# Side-chain swaps in a minibinder against a dual OB protein

The target is the dual OB-containing domain-containing protein from Actinomycetes.

Target sequence: MSLLRPQPYRFQTENWLLDPDCRWRRTGRIGWSELLTLEQRPDTLWINGSRTFHGANDCVPTEKTVALRDSLKLIRVTDLTLRVNTPRARFGDPSKALSACFSHAGHAYILRVTDPTYEQEYLIRSEGTHELGESFLTISLGEPFEGHAYKLVAAIIERARIQV

Starting binder: GRPPRRFIIETADDGETLKALEVDTGRYVPARFYEVADHNYIIHIETPDGIIPVLVKIVPNRRADDGSRIARVITADGPVLVEIKSR

Every structure described here, and every gain, loss or neutral effect, is a computational estimate rather than a measurement.

Step 1. E35K+E83N changes two binder glutamates: E35 forms salt bridges with target R26 and R29, and E83 rests on target W16. The pair is predicted to be severely damaging, so the starting design remains the baseline for comparison. No reliable binding arrangement emerges. Lysine is plausibly repelled by the arginines, although either swap could be responsible.

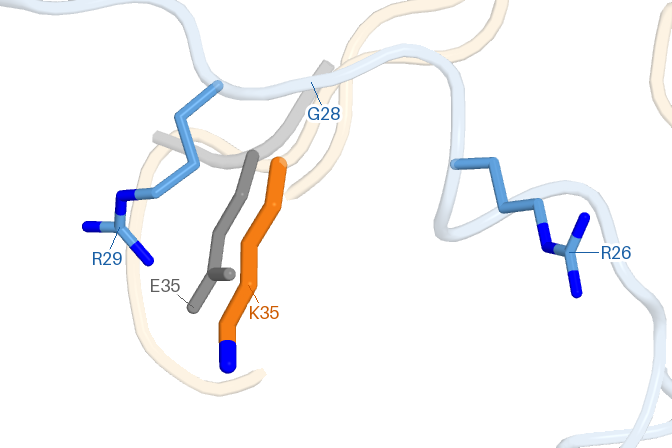
E35K near target R26, G28 and R29, with the old side chain gray, the new one orange and the target blue. The close-ups each come from a single predicted structure, whose polar contacts are dashed; a bond that most other predictions lack is treated as absent in the text.

Step 2. E16Q neutralizes a residue that holds target R25 through packing, a salt bridge and a backbone hydrogen bond. It ranks about level with the baseline and is set aside. Only the backbone bond survives at this position, suggesting that the salt bridge is dispensable.

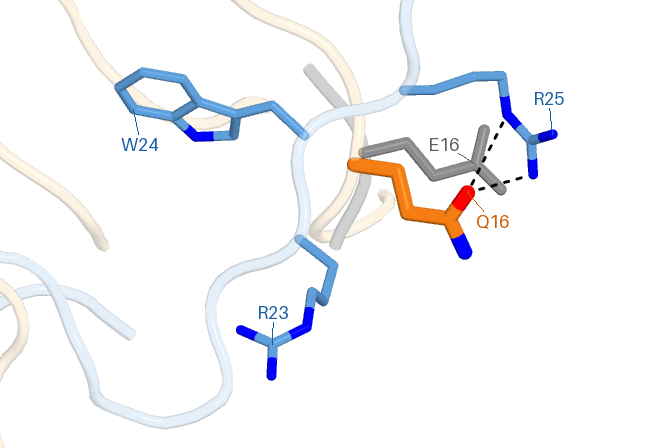
E16Q beside target R23, W24 and R25.

Step 3. E16K reverses the charge of that same partner of target R25. Predicted affinity is lower, and the binder cannot be placed with confidence. Since glutamine is tolerated, repulsion from the arginine is a likelier cause than the missing salt bridge.

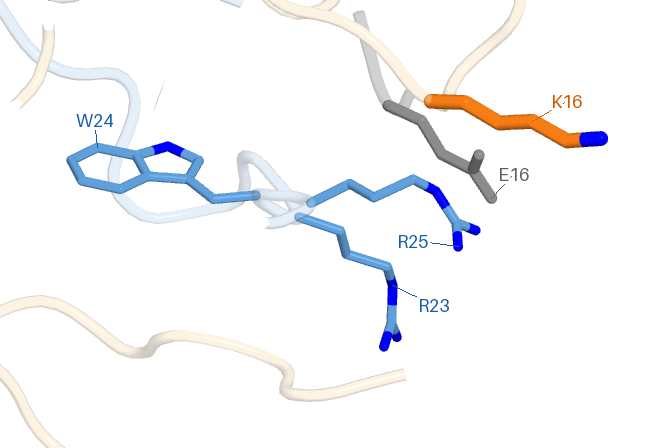
E16K beside target R23, W24 and R25.

Step 4. F33M replaces a ring lying against target W24 and R26, at a position whose backbone pairs with target T27. The swap is expected to help and enters the baseline. Methionine keeps these contacts and adds a hydrogen bond to target T27; its flexible chain may let the backbones settle together more comfortably.

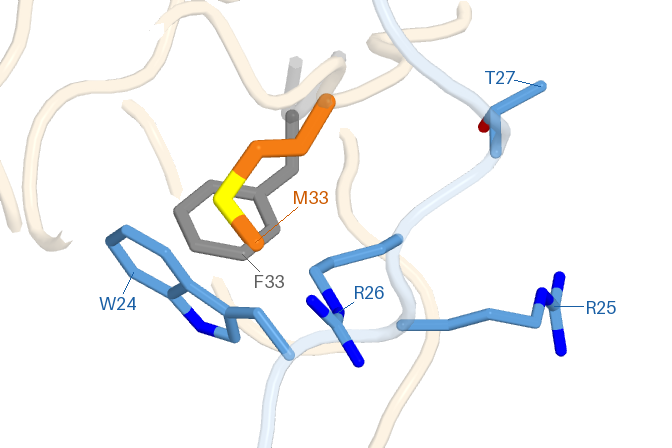
F33M with target W24 through T27.

Step 5. L18E puts a charge where leucine touches target W24. It comes out behind in the prediction. Glutamate only grazes the target, and binder T11 and E16 lose hydrogen bonds to target W24 and R25, respectively. The tryptophan probably needs a nonpolar neighbor here.

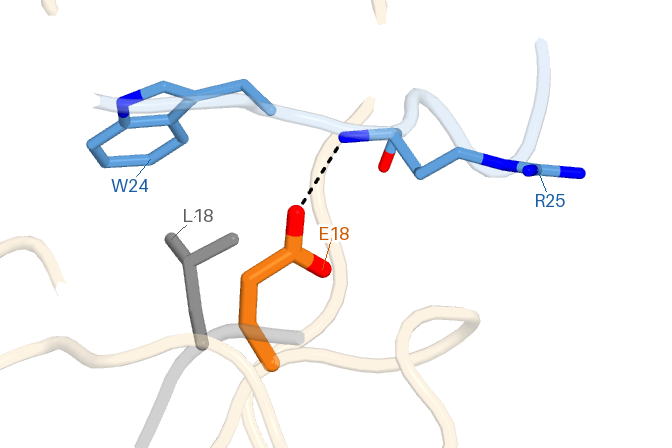
L18E near target W24 and R25.

Step 6. P60D+V82M alters a proline resting on target P116 and a valine just within reach of target W16. The design ranks lower. Binder M82 gains a backbone hydrogen bond to target W16, but binder D60 finds no lasting partner and binder I84 leaves that tryptophan. Lost packing may outweigh the new bond.

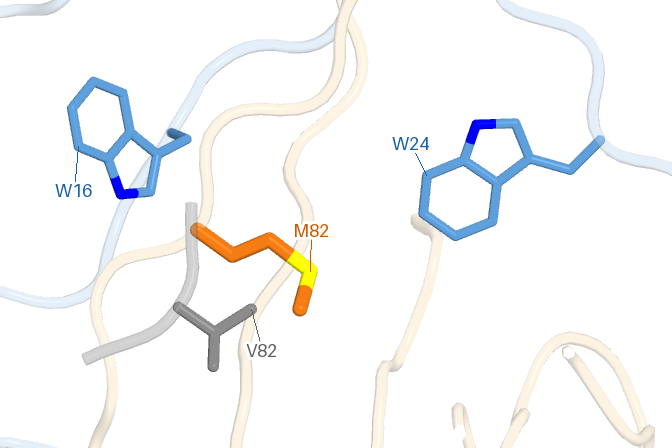
V82M near target W16 and W24, with the old binder overlaid on the new pose.

Step 7. N40R+E83I changes the residues that meet target I157 and W16, respectively. This is expected to hurt greatly, and the modelled complex is too uncertain to read. Arginine may be too bulky beside the isoleucine, but binder E83 is also replaced in step 1, so its loss could matter in both.

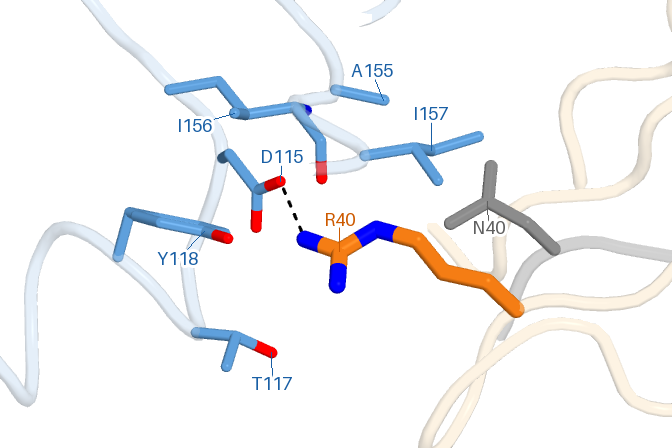
N40R among target D115, T117, A155 and I157.

Step 8. V36I adds one carbon to a side chain contacting target I30. Predicted affinity is far lower. With no dependable pose to inspect, crowding is only a guess, though even a conservative swap can overfill a snug site.

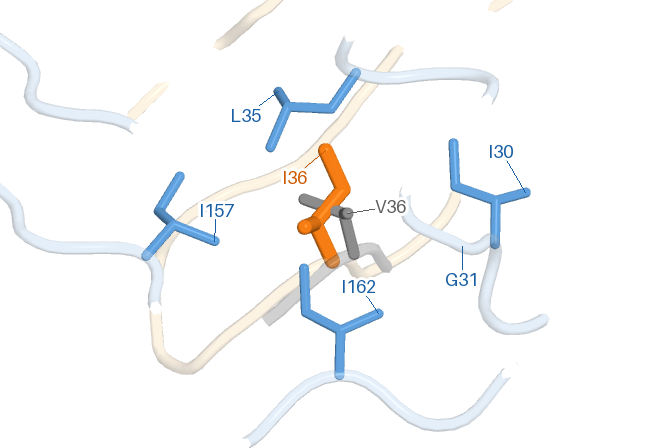
V36I among target I30, L35, I157 and I162.

Step 9. R69K+A76E replaces an arginine hydrogen-bonded to the target backbone at L18 and C22, and an alanine skirting target T37 and L38. The pair is predicted to be tolerated, without a gain, and is not kept. Lysine preserves both bonds and leans on target L18 and P20, while glutamate stays peripheral, which probably explains the tie.

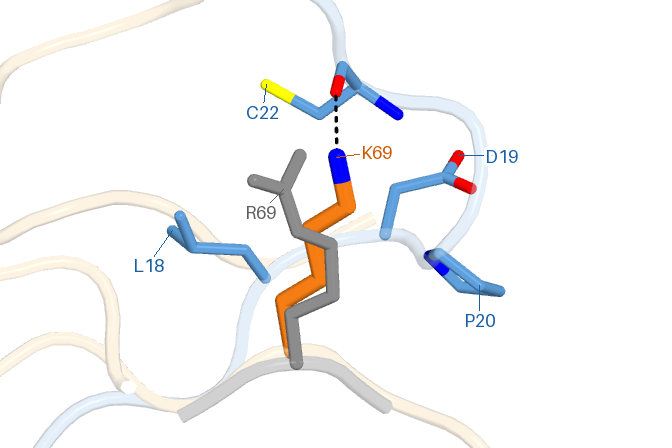
R69K alongside target L18, P20 and C22.

Step 10. K57L+R63D removes two positive charges. Binder K57 forms a salt bridge with target D115, bonds to the backbone of target A154 and touches target A155; binder R63 hardly reaches target P20. The design comes out far ahead in the prediction and becomes the baseline. Leucine nestles against target T138 and A155, binder V36 gains contacts with target R29 and I157, and the aspartate has no steady partner. Leucine may suit this patch because it avoids the cost of stripping water from a charge. A less positive binder may also suit the nearby target arginines, and the two effects cannot be separated.

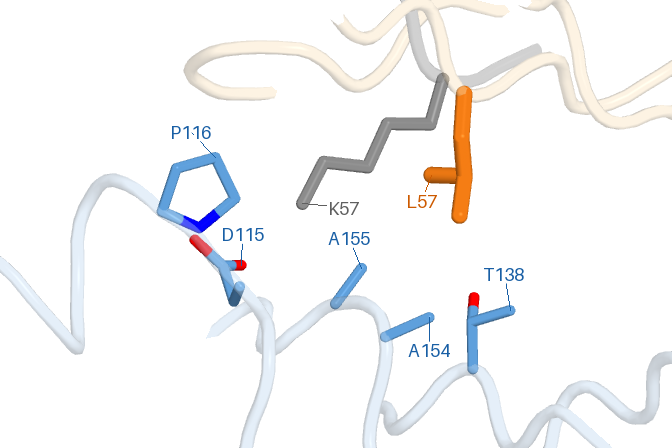
K57L among target D115, T138, A154 and A155.

Step 11. N40E+K85R changes residues lying against target I157 and M1, respectively. The result ranks lower. Glutamate trades its packing for a hydrogen bond to target T138, while arginine keeps the lysine's contact. Together with step 7, this hints that binder position 40 prefers a neutral residue, though neither step isolates it.

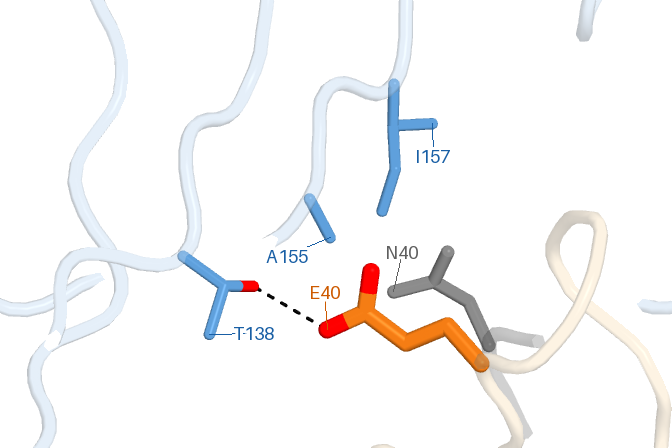
N40E near target T138, A155 and I157.

Step 12. I42F+I84D replaces two isoleucines, the first touching target I30, E34 and L38, the second target W16 and W24. The combination is predicted to be highly damaging. Phenylalanine keeps those neighbors and adds target L35, but aspartate abandons both tryptophans for target S2, and hydrogen bonds to target R23, W24 and R25 disappear. Charge at the aromatic patch is the likelier culprit, although the larger ring may contribute.

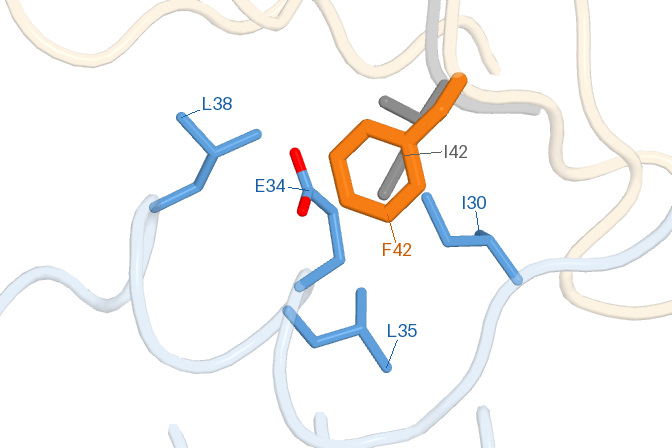
I42F among target I30, E34, L35 and L38.

Step 13. I74V trims a side chain that contacts target L72, L74 and T138. Predicted affinity is about the same, and the baseline stands. Valine retains only target L72, so the extra carbon appears to contribute little.

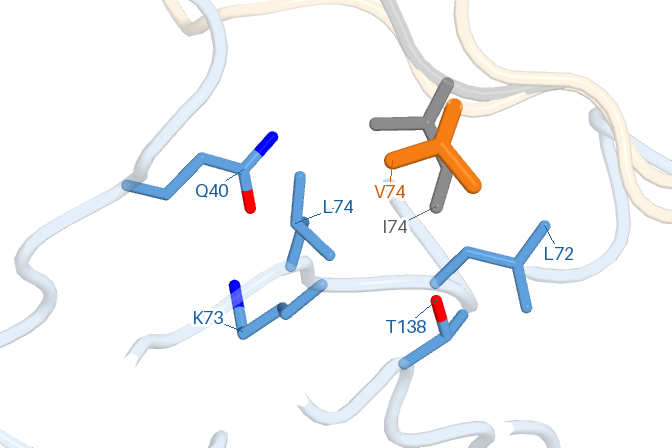
I74V near target L72, L74 and T138.

Step 14. D38E lengthens a loop residue that touches and hydrogen-bonds to target T117. It comes out even in the prediction and is not adopted. Both contacts persist, presumably because the loop accommodates either acid.

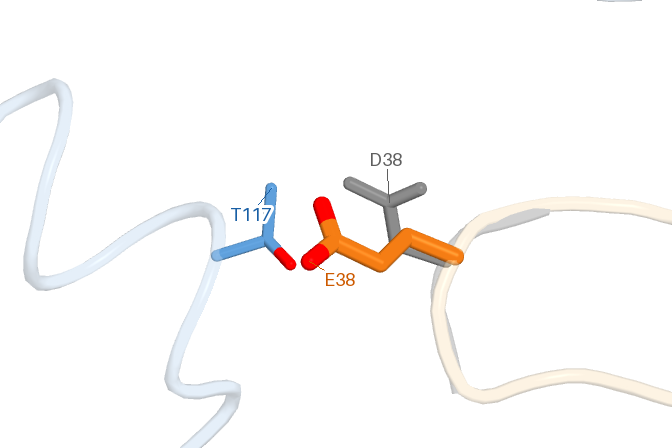
D38E beside target T117.

Step 15. Y34R replaces a tyrosine spread across target T27, G28 and I30. The swap is expected to hurt. Arginine shifts to target G28, R29 and I30, and binder R32 also loses target T27. A flat, neutral ring probably suits this arginine-rich loop better than another positive charge.

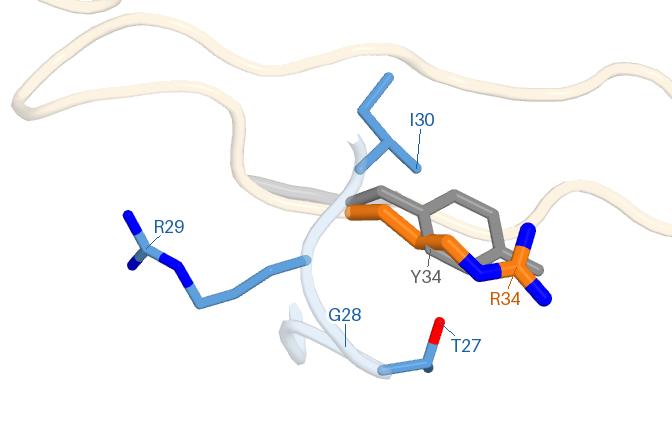
Y34R along target T27 through I30.

Step 16. I43M+A71G+I84A alters three nonpolar contacts: binder I43 with target W24, binder A71 with target L18, and binder I84 with target W16 and W24. The design falls behind in the prediction. Methionine makes no stable contact, glycine keeps only a backbone bond to target W16, and alanine no longer reaches target W24. Thinner coverage of this hydrophobic patch is the likely cause, with no single swap identifiable as the source.

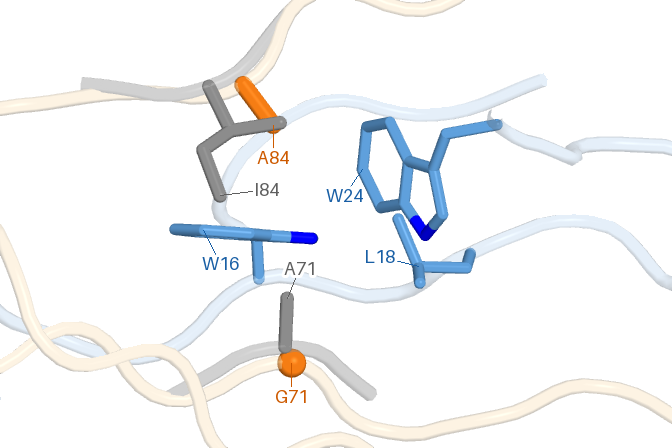
A71G and I84A near target W16, L18 and W24.

Step 17. V36A+N61H shrinks a valine seated among target I30, L35 and I157, and replaces an asparagine that brushes target L17. Predicted affinity is lower. Histidine settles on target L17, but alanine keeps only target I30 and loses a backbone hydrogen bond to target R29. Read with step 8, this suggests a site sized for valine.

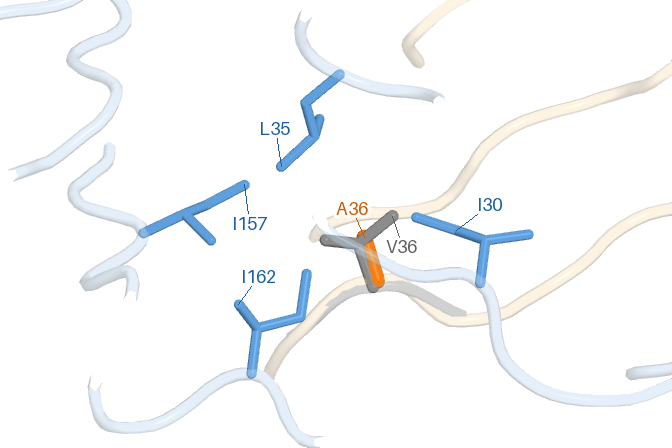
V36A among target I30, L35, I157 and I162.

Step 18. D38E+I74V+D77S combines the swaps facing target T117 and target L72, L74 and T138 with a change to an aspartate at the fringe of target Q40. The trio is predicted to be advantageous and is kept. Binder E38 and V74 maintain their predecessors' contacts, and binder S77 just skims target L38. Nearby, binder T75 now packs against target L38 and L74 and hydrogen-bonds to target Q40. The first two swaps are neutral individually, so serine may be letting the threonine move in, though the gain could require the combination.

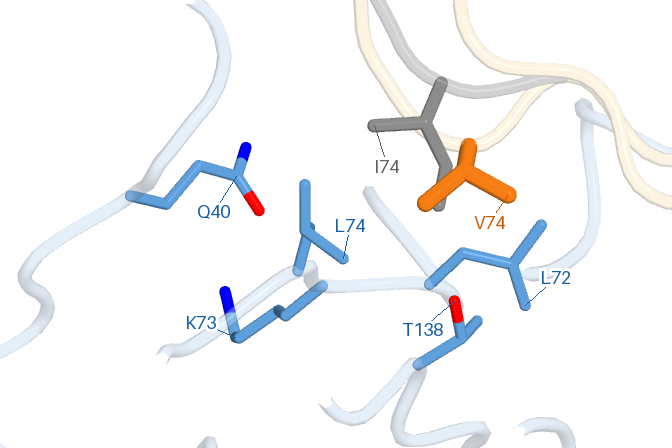
I74V near target Q40, L72, L74 and T138.

The best design carries F33M+D38E+K57L+R63D+I74V+D77S. It ranks far higher than the start, and its interface is predicted with confidence.

Final binder: GRPPRRFIIETADDGETLKALEVDTGRYVPARMYEVAEHNYIIHIETPDGIIPVLVLIVPNRDADDGSRIARVVTASGPVLVEIKSR

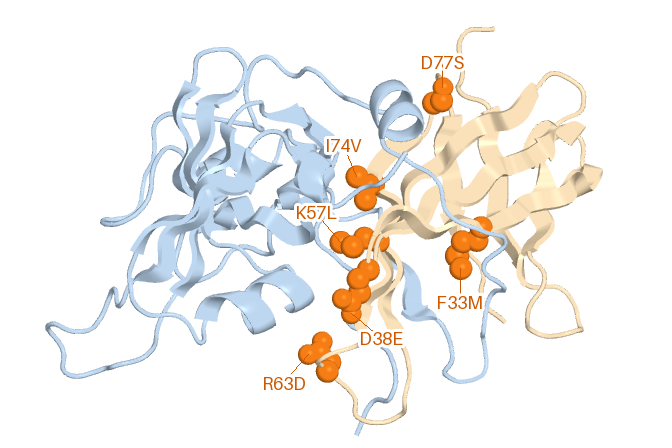
The final complex, with the target pale blue, the binder pale orange and side chains that differ from the start as orange spheres.

The predictions favor a binder that pairs its backbone with the target's while covering the adjacent hydrophobic surfaces. Binder positions 69, 71 and 73 pair with target L18, W16 and E14, positions 15 and 16 with target R23 and R25, and positions 33 and 35 with target T27, G28 and I30. Around target W16, L18 and W24, the preference is for nonpolar side chains at binder positions 18, 43, 71 and 84, with methionine over phenylalanine at 33. Around target I30, it is for binder Y34, V36 and I42, with binder E35 balancing target R26 and R29.

Evidence from combined swaps also favors binder L57 against target A155, a neutral N40 against target I157, and binder D63 and S77 at the margins. Binder position 38 accepts either acid, and 74 accepts isoleucine or valine. The predictions argue against positive charge at binder positions 16, 34 and probably 35, against acidic or smaller residues over the tryptophan patch, and against resizing binder V36.